Designing a nanobody against a Bradyrhizobium NIPSNAP protein

This site on a NIPSNAP protein from Bradyrhizobium poses a problem of mixed chemistry. Its helices and strands present aromatic and aliphatic side chains alongside charged and polar groups. A binder has to cover the oily surface without depriving those groups of hydrogen-bond partners.

The target sequence, possibly one domain of the protein: MPAVVMQFVSHPRPGSDLATVLQLAKDGAALWRKHGADVSYWSVIGGEVGNYAFVARFDSVEAYGRTLASLGADPAFVEFQAKRLKAGQSDWVRSNVSIQVDL

The starting nanobody: QVQLQESGGGLVQPGGSLRLSCAASGFTDSNGIMSWVRQAPGEGREWVSTIFDDDDEKYYADSVEGRFTIARDNVKNTLYLLMDSLKSDDTAVYYCARYGFNGDPPFGMYWGQGTQVTVSS

This is the structural model for those sequences.
């Protein structure tokens, strides 16, 4: 099965607190990692400068499917989404799910 | 108002077949990533199959590959799971899931209520 990458891109609002932005990313990463995701967080420094990318990588479609099934059953997911929205620190830019193309 | 409604479950003997349906309504995008997930009594949720936007991008758990077929009818907005050669280990509540990636919040997960499949002699 091919690998899968989920990417959530956001942009901190003017006047946002970077420490809070990073803490929300850490909290999100801990939640996704609890359910088996390989998470990394990226600051865009060329092109769309100022954007951040929250990236979850899965070694296979099965690993992707297992993580989403497990995460969907965890009430902490809904709680985290509400916390992030209430904090109001960043705007959503885009979300992508990509599947590996064999070269 | 978004809804997913599963149907087609029932009692079947080992080696039998069933077709599950999941009717989707109220979604603003025409397609999303859709999955079947099952839960046996006392177990966690187990991934069964995923279909991406392309009908050629269908994936199955090892436990069901070769026996189950996922399909989607975008005109009827309905997801199917064709289950053949059913075993007692396939007994579970089967859930339909849809994942949304084009909106705010950036990631939504939607689930149906489930349909019971029981494989018993």
């Amino acid at each position: 099965m091919p690998a899968v990458v989920m990417q959530f891109v956001s942009h901190p609002r003017p006047g946002s607190d970077l420490a809070t932005v990073l803490q929300l990313a850490k909290d999100g990463a801990a939640l996704w990692r609890k359910h088996g995701a390989d998470v990394s967080y990226w600051s865009v420094i060329g092109g769309e400068v100022g954007n951040y990318a929250f990236v979850a990588r899965f070694d296979s479609v099965e690993a992707y499917g297992r993580t989403l099934a497990s995460l969907g059953a965890d009430p902490a997911f809904v709680e985290f989404q509400a916390k992030r929205l209430k904090a109001g620190q960043s705007d959503w830019v885009r979300s992508n799910v990509s599947i590996q193309v064999d070269l | 108002q978004v809804q997913l409604q599963e149907s087609g479950g029932g009692l079947v003997q080992p080696g039998g077949s069933l077709r599950l349906s999941c009717a989707a309504s109220g979604f603003t995008d025409s397609n999303g990533i859709m999955s079947w997930v099952r839960q046996a009594p006392g177990e966690g949720r187990e991934w069964v199959s995923t279909i991406f936007d392309d009908d050629d991008e269908k994936y199955y758990a090892d436990s069901v590959e070769g026996r189950f077929t996922i399909a989607r009818d975008n005109v009827k907005n309905t997801l199917y799971l064709l289950m053949d050669s059913l075993k007692s280990d396939d007994t579970a509540v089967y859930y339909c899931a849809r994942y949304g990636f084009n909106g705010d919040p950036p990631f939504g997960m939607y689930w149906g209520q489930g349909t019971q499949v029981t494989v018993s002699s």

All structures and changes in binding described here are computed, and none is measured. Numbering runs sequentially along each chain and follows no antibody scheme. Target residues are labelled as such, and all others belong to the binder.

At the start, framework residues Val37, Arg45, Trp47 and Trp111 lie along the helical stretch from target Val61 to Ala73. CDR2 sits near target Val61, while CDR3 reaches both helices and strands. Each candidate makes one or more swaps in the working design, the best so far.

1. Q: Tyr59Ile replaces a CDR2 ring that rests against target Met1, Pro2 and Val61. Does predicted binding improve on the starting design? A: No, it declines sharply. No reliable bound arrangement emerges, so there are no new contacts to inspect. A short, branched side chain may be unable to cover the same surface as the ring.

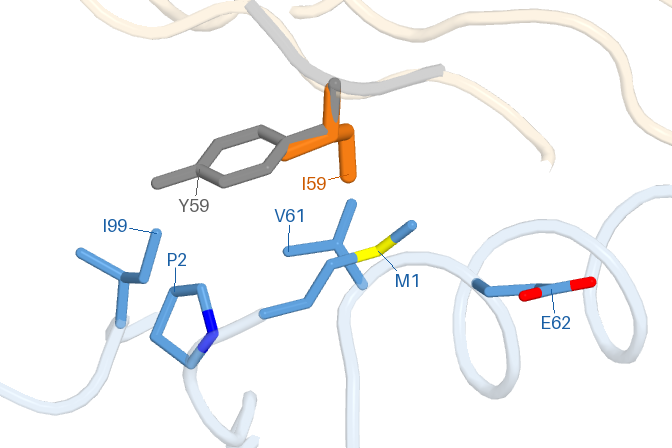
Tyr59Ile is overlaid on the earlier pose near target Met1, Pro2 and Val61, with the old side chain gray, the new one orange and target residues blue. Each close-up shows one of several predicted models, with close polar atoms joined by dashes; the text follows the consensus of the predictions, so the two can differ.

2. Q: Phe52Tyr, Tyr59Phe and Phe107Leu come together. In CDR2, Phe52 contacts target Val61, Tyr64 and Ile99, and Tyr59 covers the target's N-terminus. In CDR3, Phe107 sits among target Met6, Phe8, Trp32, Leu68 and Phe77. Does the set raise, lower or preserve modelled binding? A: It lowers it greatly, leaving no trustworthy placement. One ring gains a hydroxyl, another loses one and a third is removed, so the cause cannot be isolated.

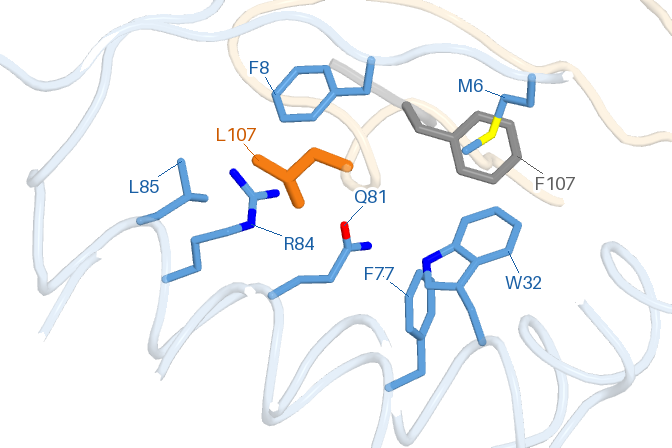
Phe107Leu is shown among target Met6, Phe8, Trp32 and Phe77.

3. Q: Phe101Met, Asp104Met and Pro105Glu alter CDR3. Phe101 lies on target Met6, Ser95 and Val97, Asp104 grazes target Leu85 and Trp92, and Pro105 grazes target Gln81 and Arg84. Does this favour or disfavour predicted binding? A: It strongly disfavours it. Glu105 forms a salt bridge with target Arg84, but Met101 makes only light contact and Met104 makes none that persists. Lost packing may outweigh the new charge pair.

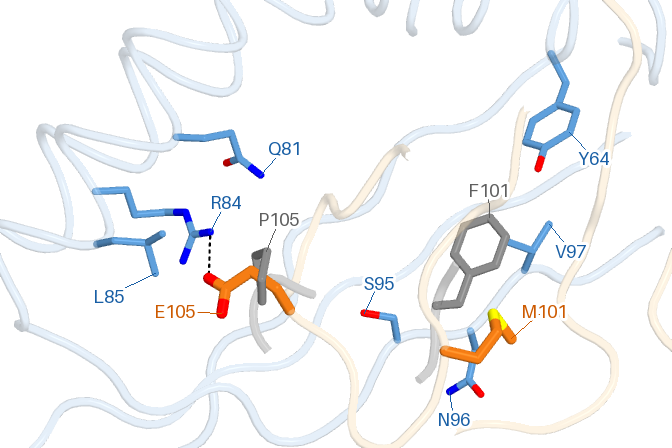
Phe101Met and Pro105Glu are shown with target Arg84, Leu85, Ser95 and Val97.

4. Q: Asp104Pro alone replaces the CDR3 acid that skims target Leu85 and Trp92. True or false: computed binding changes very little. A: False; it improves, and this becomes the working design. Pro104 only brushes target Trp92, and Met109 loses contact with target Leu68, so contacts do not explain the gain. Proline may restrict the loop to a useful shape.

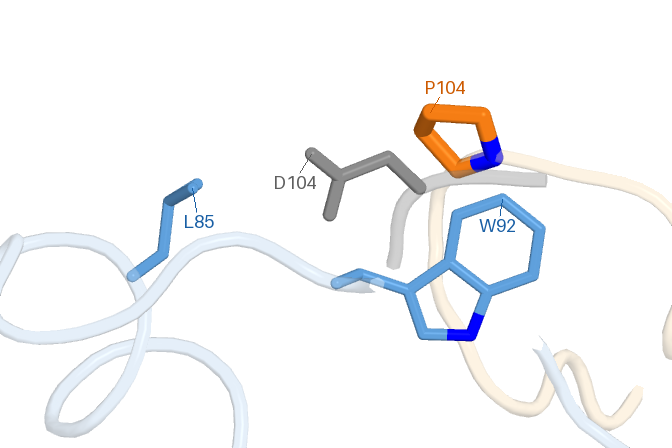
Asp104Pro is shown beside target Leu85 and Trp92.

5. Q: Gly103Thr adds a side chain where CDR3 lightly touches target Trp92. Where does it stand against the working design in predicted binding? A: Far behind. Thr103 still only grazes that ring. Despite some new packing nearby, Pro106 loses its backbone hydrogen bond to target Ser95, and Phe52 and Phe107 lose some packing. The loop may need a backbone shape that suits glycine.

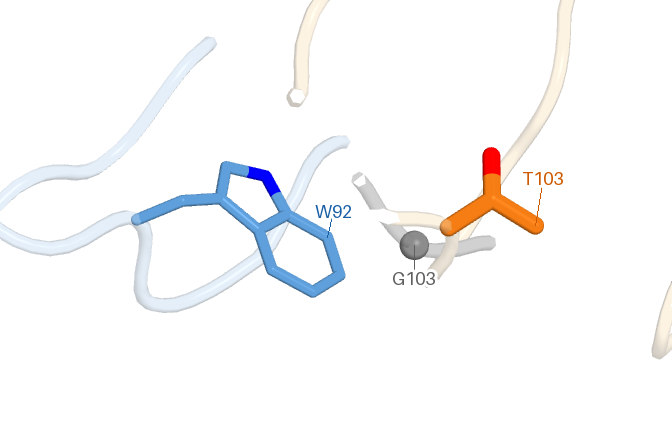
Gly103Thr is shown beside target Trp92.

6. Q: Pro106Gly replaces a CDR3 residue that leans on target Trp92 and makes a backbone hydrogen bond to target Ser95. Is it expected to bind worse than the working design? A: Yes, much worse. Gly106 merely skims target Arg84 and Trp92, the hydrogen bond disappears, and Phe107 loses target Met6 and Leu68. The proline ring probably both supplies contact and positions its neighbour.

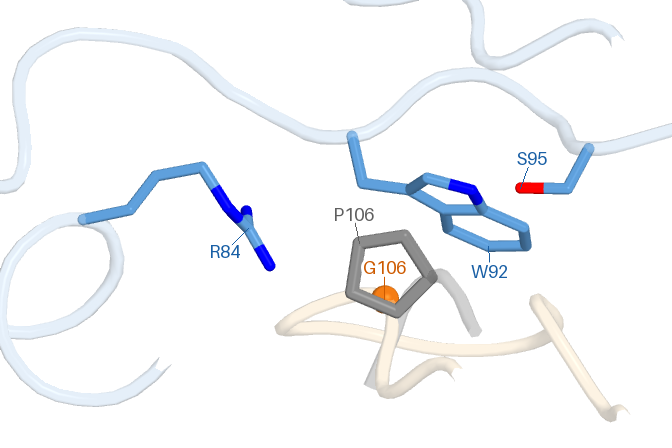
Pro106Gly is shown with target Arg84, Trp92 and Ser95.

7. Q: Thr50Val exchanges a hydroxyl for a methyl at a CDR2 position in faint contact with target Val61. Does modelled binding improve? A: No, it falls steeply, with no dependable docking. The two side chains are similar in size, so the hydroxyl may support the nanobody's own structure, though the contacts cannot establish this.

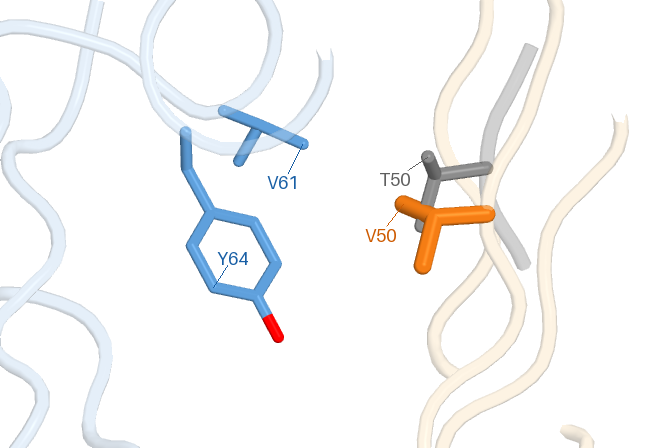
Thr50Val is shown near target Val61 and Tyr64.

8. Q: Ile33Val, Phe52His and Asn102Asp alter all three CDRs. Ile33 meets target Val97, Phe52 meets target Val61, Tyr64 and Ile99, and Asn102 grazes target Trp92. Is predicted binding raised, lowered or preserved? A: It is greatly lowered, and the binder's placement becomes uncertain. A shorter side chain at 33 and a more polar ring at 52 may suit this oily patch poorly, but neither is tested alone.

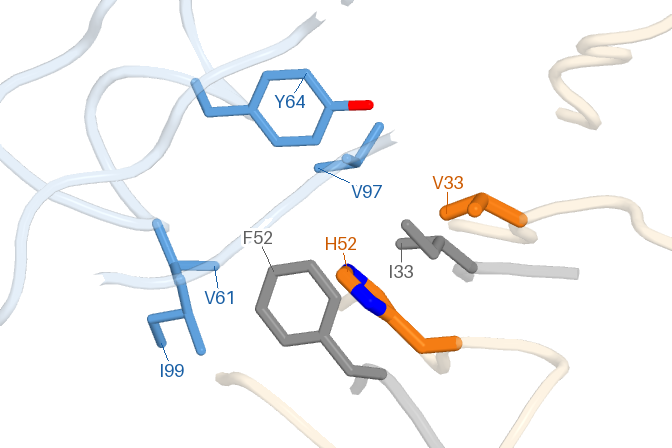
Phe52His and Ile33Val are shown with target Val61, Tyr64, Val97 and Ile99.

9. Q: Glu57Trp puts a large ring where CDR2 just reaches target Ile99. Does it favour or disfavour computed binding? A: It disfavours it. Trp57 settles against target Ile99, but Pro106 loses its packing with target Trp92, and the backbone hydrogen bond to target Ser95 passes from Pro106 to Phe101. The local gain seems to come at the expense of CDR3's fit.

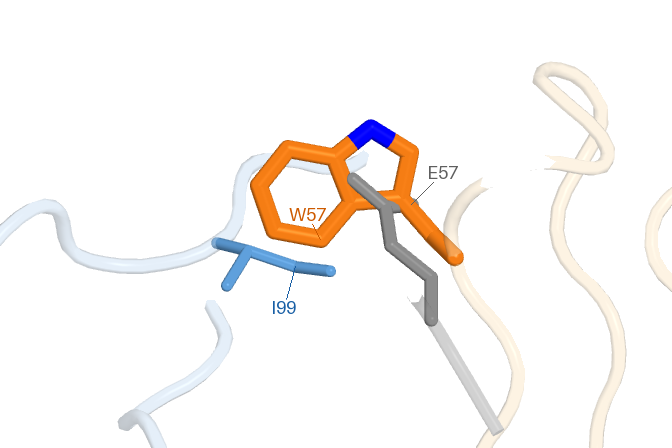
Glu57Trp is shown beside target Ile99.

10. Q: Asn102Ile replaces a polar CDR3 residue that only brushes target Trp92. True or false: predicted binding hardly changes. A: False; it deteriorates badly, and no convincing complex emerges. Asparagine readily adopts turn conformations that are difficult for branched isoleucine, so the damage may lie within the loop.

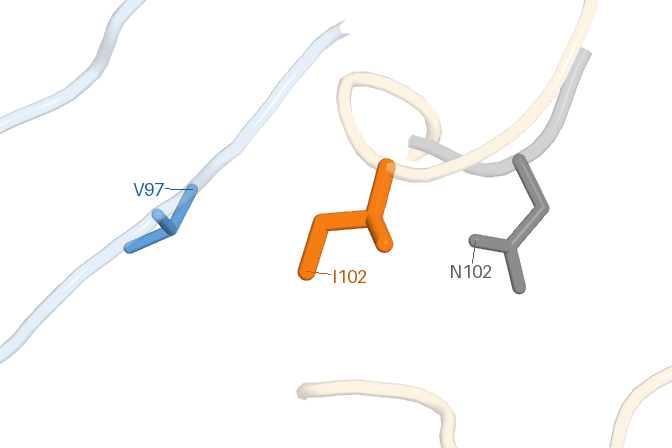
Asn102Ile is overlaid on the earlier pose near target Val97.

11. Q: Met109Ser shortens a CDR3 side chain lying against target Leu71, Gly72 and Phe77. Where does its modelled binding stand? A: Far behind the working design, with no reliable bound position. Small, polar serine probably leaves uncovered the hydrophobic surface that methionine can reach.

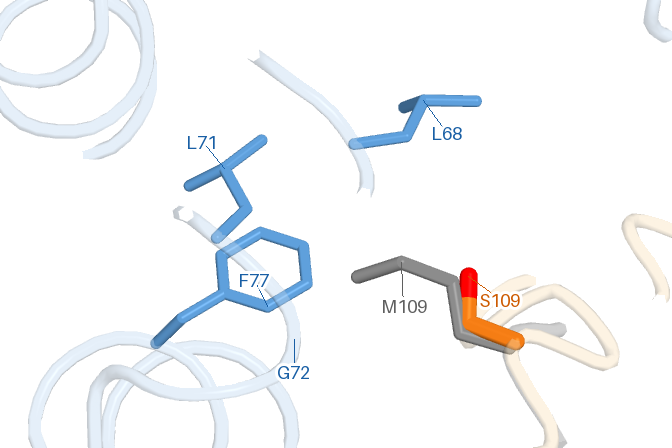
Met109Ser is shown with target Leu68, Leu71, Gly72 and Phe77.

12. Q: Asn102Pro returns to the CDR3 position at the edge of target Trp92. Is it expected to bind worse than the working design? A: Yes, far worse, and its placement is unresolved. Proline removes both the polar side chain and the backbone NH, and may lock this part of the loop at an unsuitable angle.

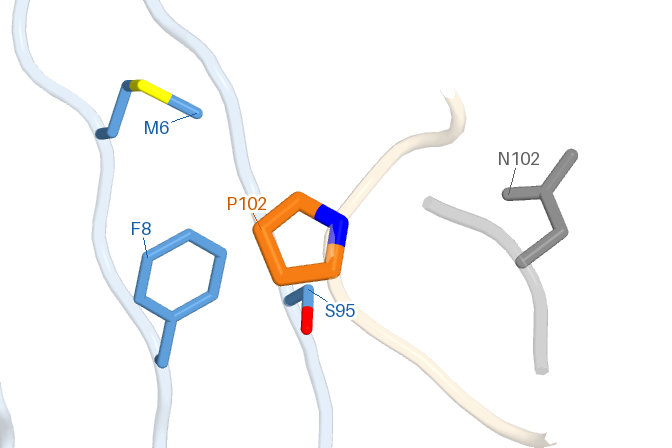
Asn102Pro is overlaid on the earlier pose near target Met6, Phe8 and Ser95.

13. Q: Gly108Gln adds a polar side chain at a CDR3 position with no lasting target contact. Does predicted binding improve? A: Yes, and the swap joins Asp104Pro in the working design. Gln108 also makes no lasting contact, but Pro106 now reaches target Phe8. The benefit is probably indirect, perhaps from a less flexible backbone.

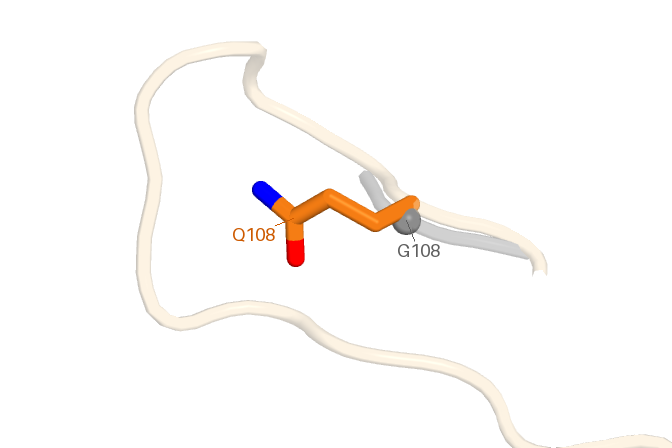
Gly108Gln is shown with no target residue close enough to draw.

14. Q: Glu57Phe, Phe107Leu and Met109Ala come together. Glu57 now rests on target Ile99, Phe107 fills the pocket around target Phe8 and Trp32, and Met109 covers target Leu71, Gly72 and Phe77. Do they raise, lower or preserve computed binding? A: They lower it. Phe57 keeps target Ile99, but Leu107 misses target Met6 and Leu68, and Ala109 only grazes target Gly72. Pro106 also loses its bond to target Ser95. Shrinking two nearby hydrophobic residues together may remove too much packing.

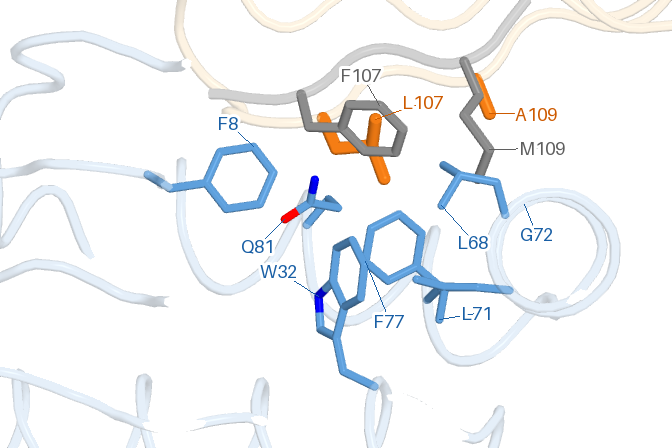
Phe107Leu and Met109Ala are shown with target Phe8, Trp32, Leu71, Gly72 and Phe77.

15. Q: Gly103Thr is tried with Gln108 present, the glycine still skimming target Trp92. Does it favour or disfavour predicted binding here? A: It strongly disfavours it. Thr103 gains no packing, and Pro106 again loses its hydrogen bond to target Ser95, which suggests a distorted loop.

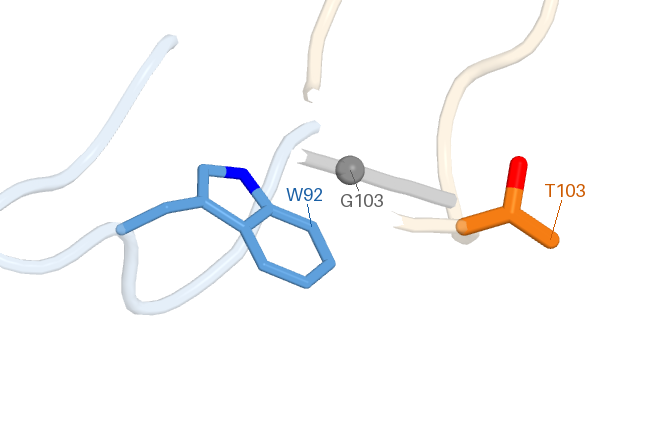
Gly103Thr is drawn next to target Trp92.

16. Q: Glu57Leu, Asn102Asp and Phe107Leu are combined. Glu57 contacts target Ile99, Asn102 brushes target Trp92, and Phe107 meets target Met6, Phe8, Trp32, Leu68 and Phe77. True or false: modelled binding changes very little. A: False; it improves, and all three enter the working design. Leu57 has no stable contact, and Asp102 still brushes target Trp92. Leu107 keeps the backbone bond to target Gln81 and all the packing except target Leu68, which Met109 picks up. Pro105 gains contact with target Gln81. Leucine may fit when methionine complements it, but no single swap can take the credit.

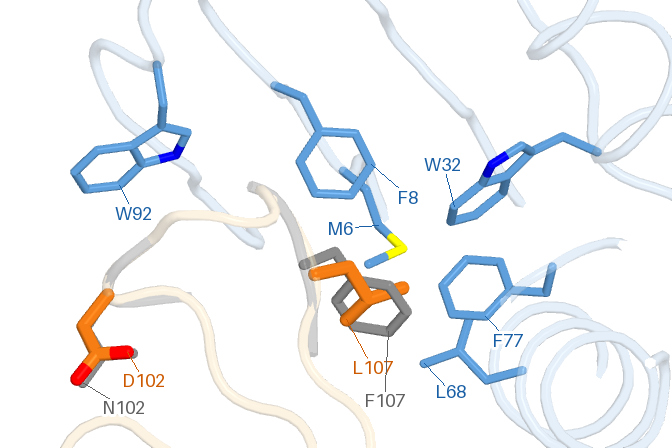
Phe107Leu and Asn102Asp are shown with target Met6, Phe8, Trp32, Phe77 and Trp92.

17. Q: Gly103Thr is now made next to Asp102, where the glycine remains in light contact with target Trp92. Where does its predicted binding stand? A: Behind the working design. Thr103 touches that ring just as lightly, and the unchanged contacts do not explain the loss. Backbone strain would account for all three threonine results better than a lost hydrogen bond alone.

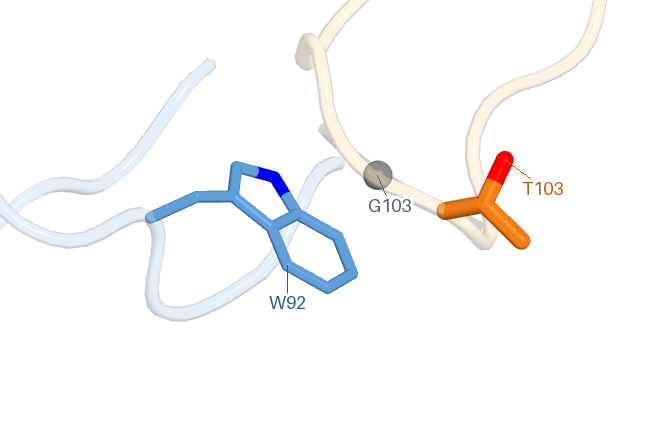
Gly103Thr appears alongside target Trp92.

18. Q: Phe101Leu, Gly103Phe and Pro106Asn alter CDR3. Phe101 covers target Met6, Ser95 and Val97, Gly103 skims target Trp92, and Pro106 meets target Phe8, Trp92 and Ser95. Is binding expected to be worse than the working design's? A: Yes, much worse. Asn106 keeps those contacts and adds a hydrogen bond to target Arg84, while Leu101 gains a backbone bond to target Ser95. However, Leu101 and Leu107 both miss target Met6, and Phe103 adds no packing. Extra hydrogen bonds apparently cannot offset poorer packing or loop shape.

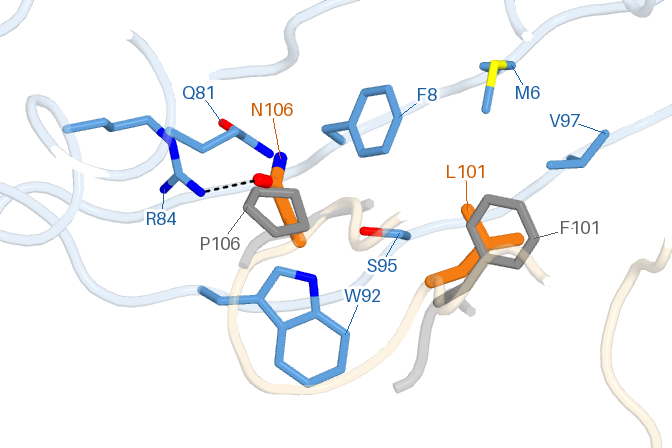
Pro106Asn and Phe101Leu are shown with target Met6, Phe8, Arg84, Trp92 and Ser95.

19. Q: Tyr99Met, Gly103Met and Pro106Ile also alter CDR3. Tyr99 rests on target Leu68, Gly103 grazes target Trp92, and Pro106 engages target Phe8, Trp92 and Ser95. Does computed binding improve? A: No, it declines sharply. Met99 reaches target Tyr64 and Leu68, but Met103 has no persistent contact. Ile106 shifts to target Gln81 and Leu85 and lacks the bond to target Ser95. The loop seems to slip from the strands toward a helix, though the responsible swap is unclear.

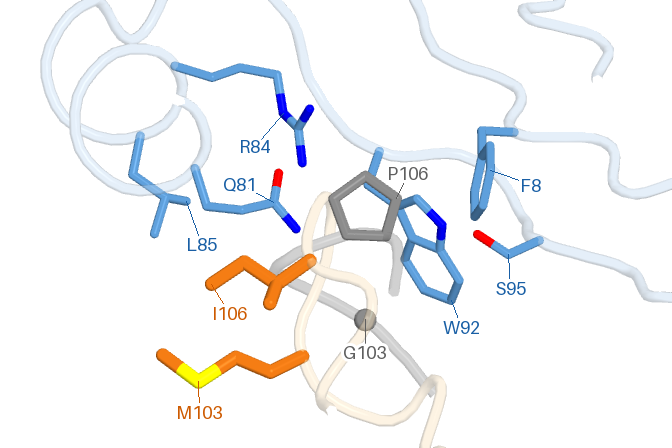
Pro106Ile and Gly103Met are shown with target Phe8, Gln81, Leu85, Trp92 and Ser95.

The best design is candidate 16, which carries Glu57Leu, Asn102Asp, Asp104Pro, Phe107Leu and Gly108Gln. It is predicted to bind far better than the start, and its interface is modelled with confidence.

Its sequence: QVQLQESGGGLVQPGGSLRLSCAASGFTDSNGIMSWVRQAPGEGREWVSTIFDDDDLKYYADSVEGRFTIARDNVKNTLYLLMDSLKSDDTAVYYCARYGFDGPPPLQMYWGQGTQVTVSS

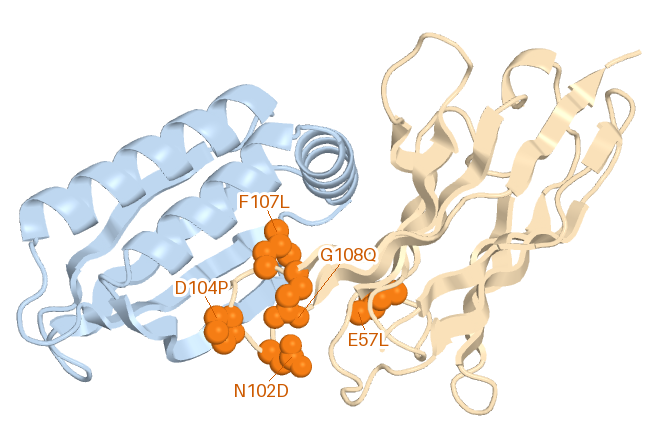
The final complex shows the target in pale blue and the binder in pale orange, with side chains that differ from the start as orange spheres.

The predictions favour broad hydrophobic coverage of this target. Framework Val37, Arg45, Trp47 and Trp111 contact its helical face, although no swap tests them. Ile33 and the aromatic Phe52 and Tyr59 cover the patch around target Val61, Val97 and Ile99. In CDR3, the favoured design has aromatic rings at 99 and 101, leucine at 107 in the pocket by target Phe8 and Trp32, and a long hydrophobic methionine at 109. Backbone hydrogen bonds join Pro106 to target Ser95 and Leu107 to target Gln81.

The predictions also favour particular residues where contact is light or absent, probably for loop shape: threonine at 50, a small polar asparagine or aspartate at 102, glycine at 103, proline at 104 and glutamine at 108. They argue against isoleucine at 59, valine at 50, isoleucine or proline at 102, added bulk at 103, replacing Pro106 and shortening Met109. A new salt bridge, hydrogen bond or ring contact is not favoured when it comes at the expense of CDR3's existing fit.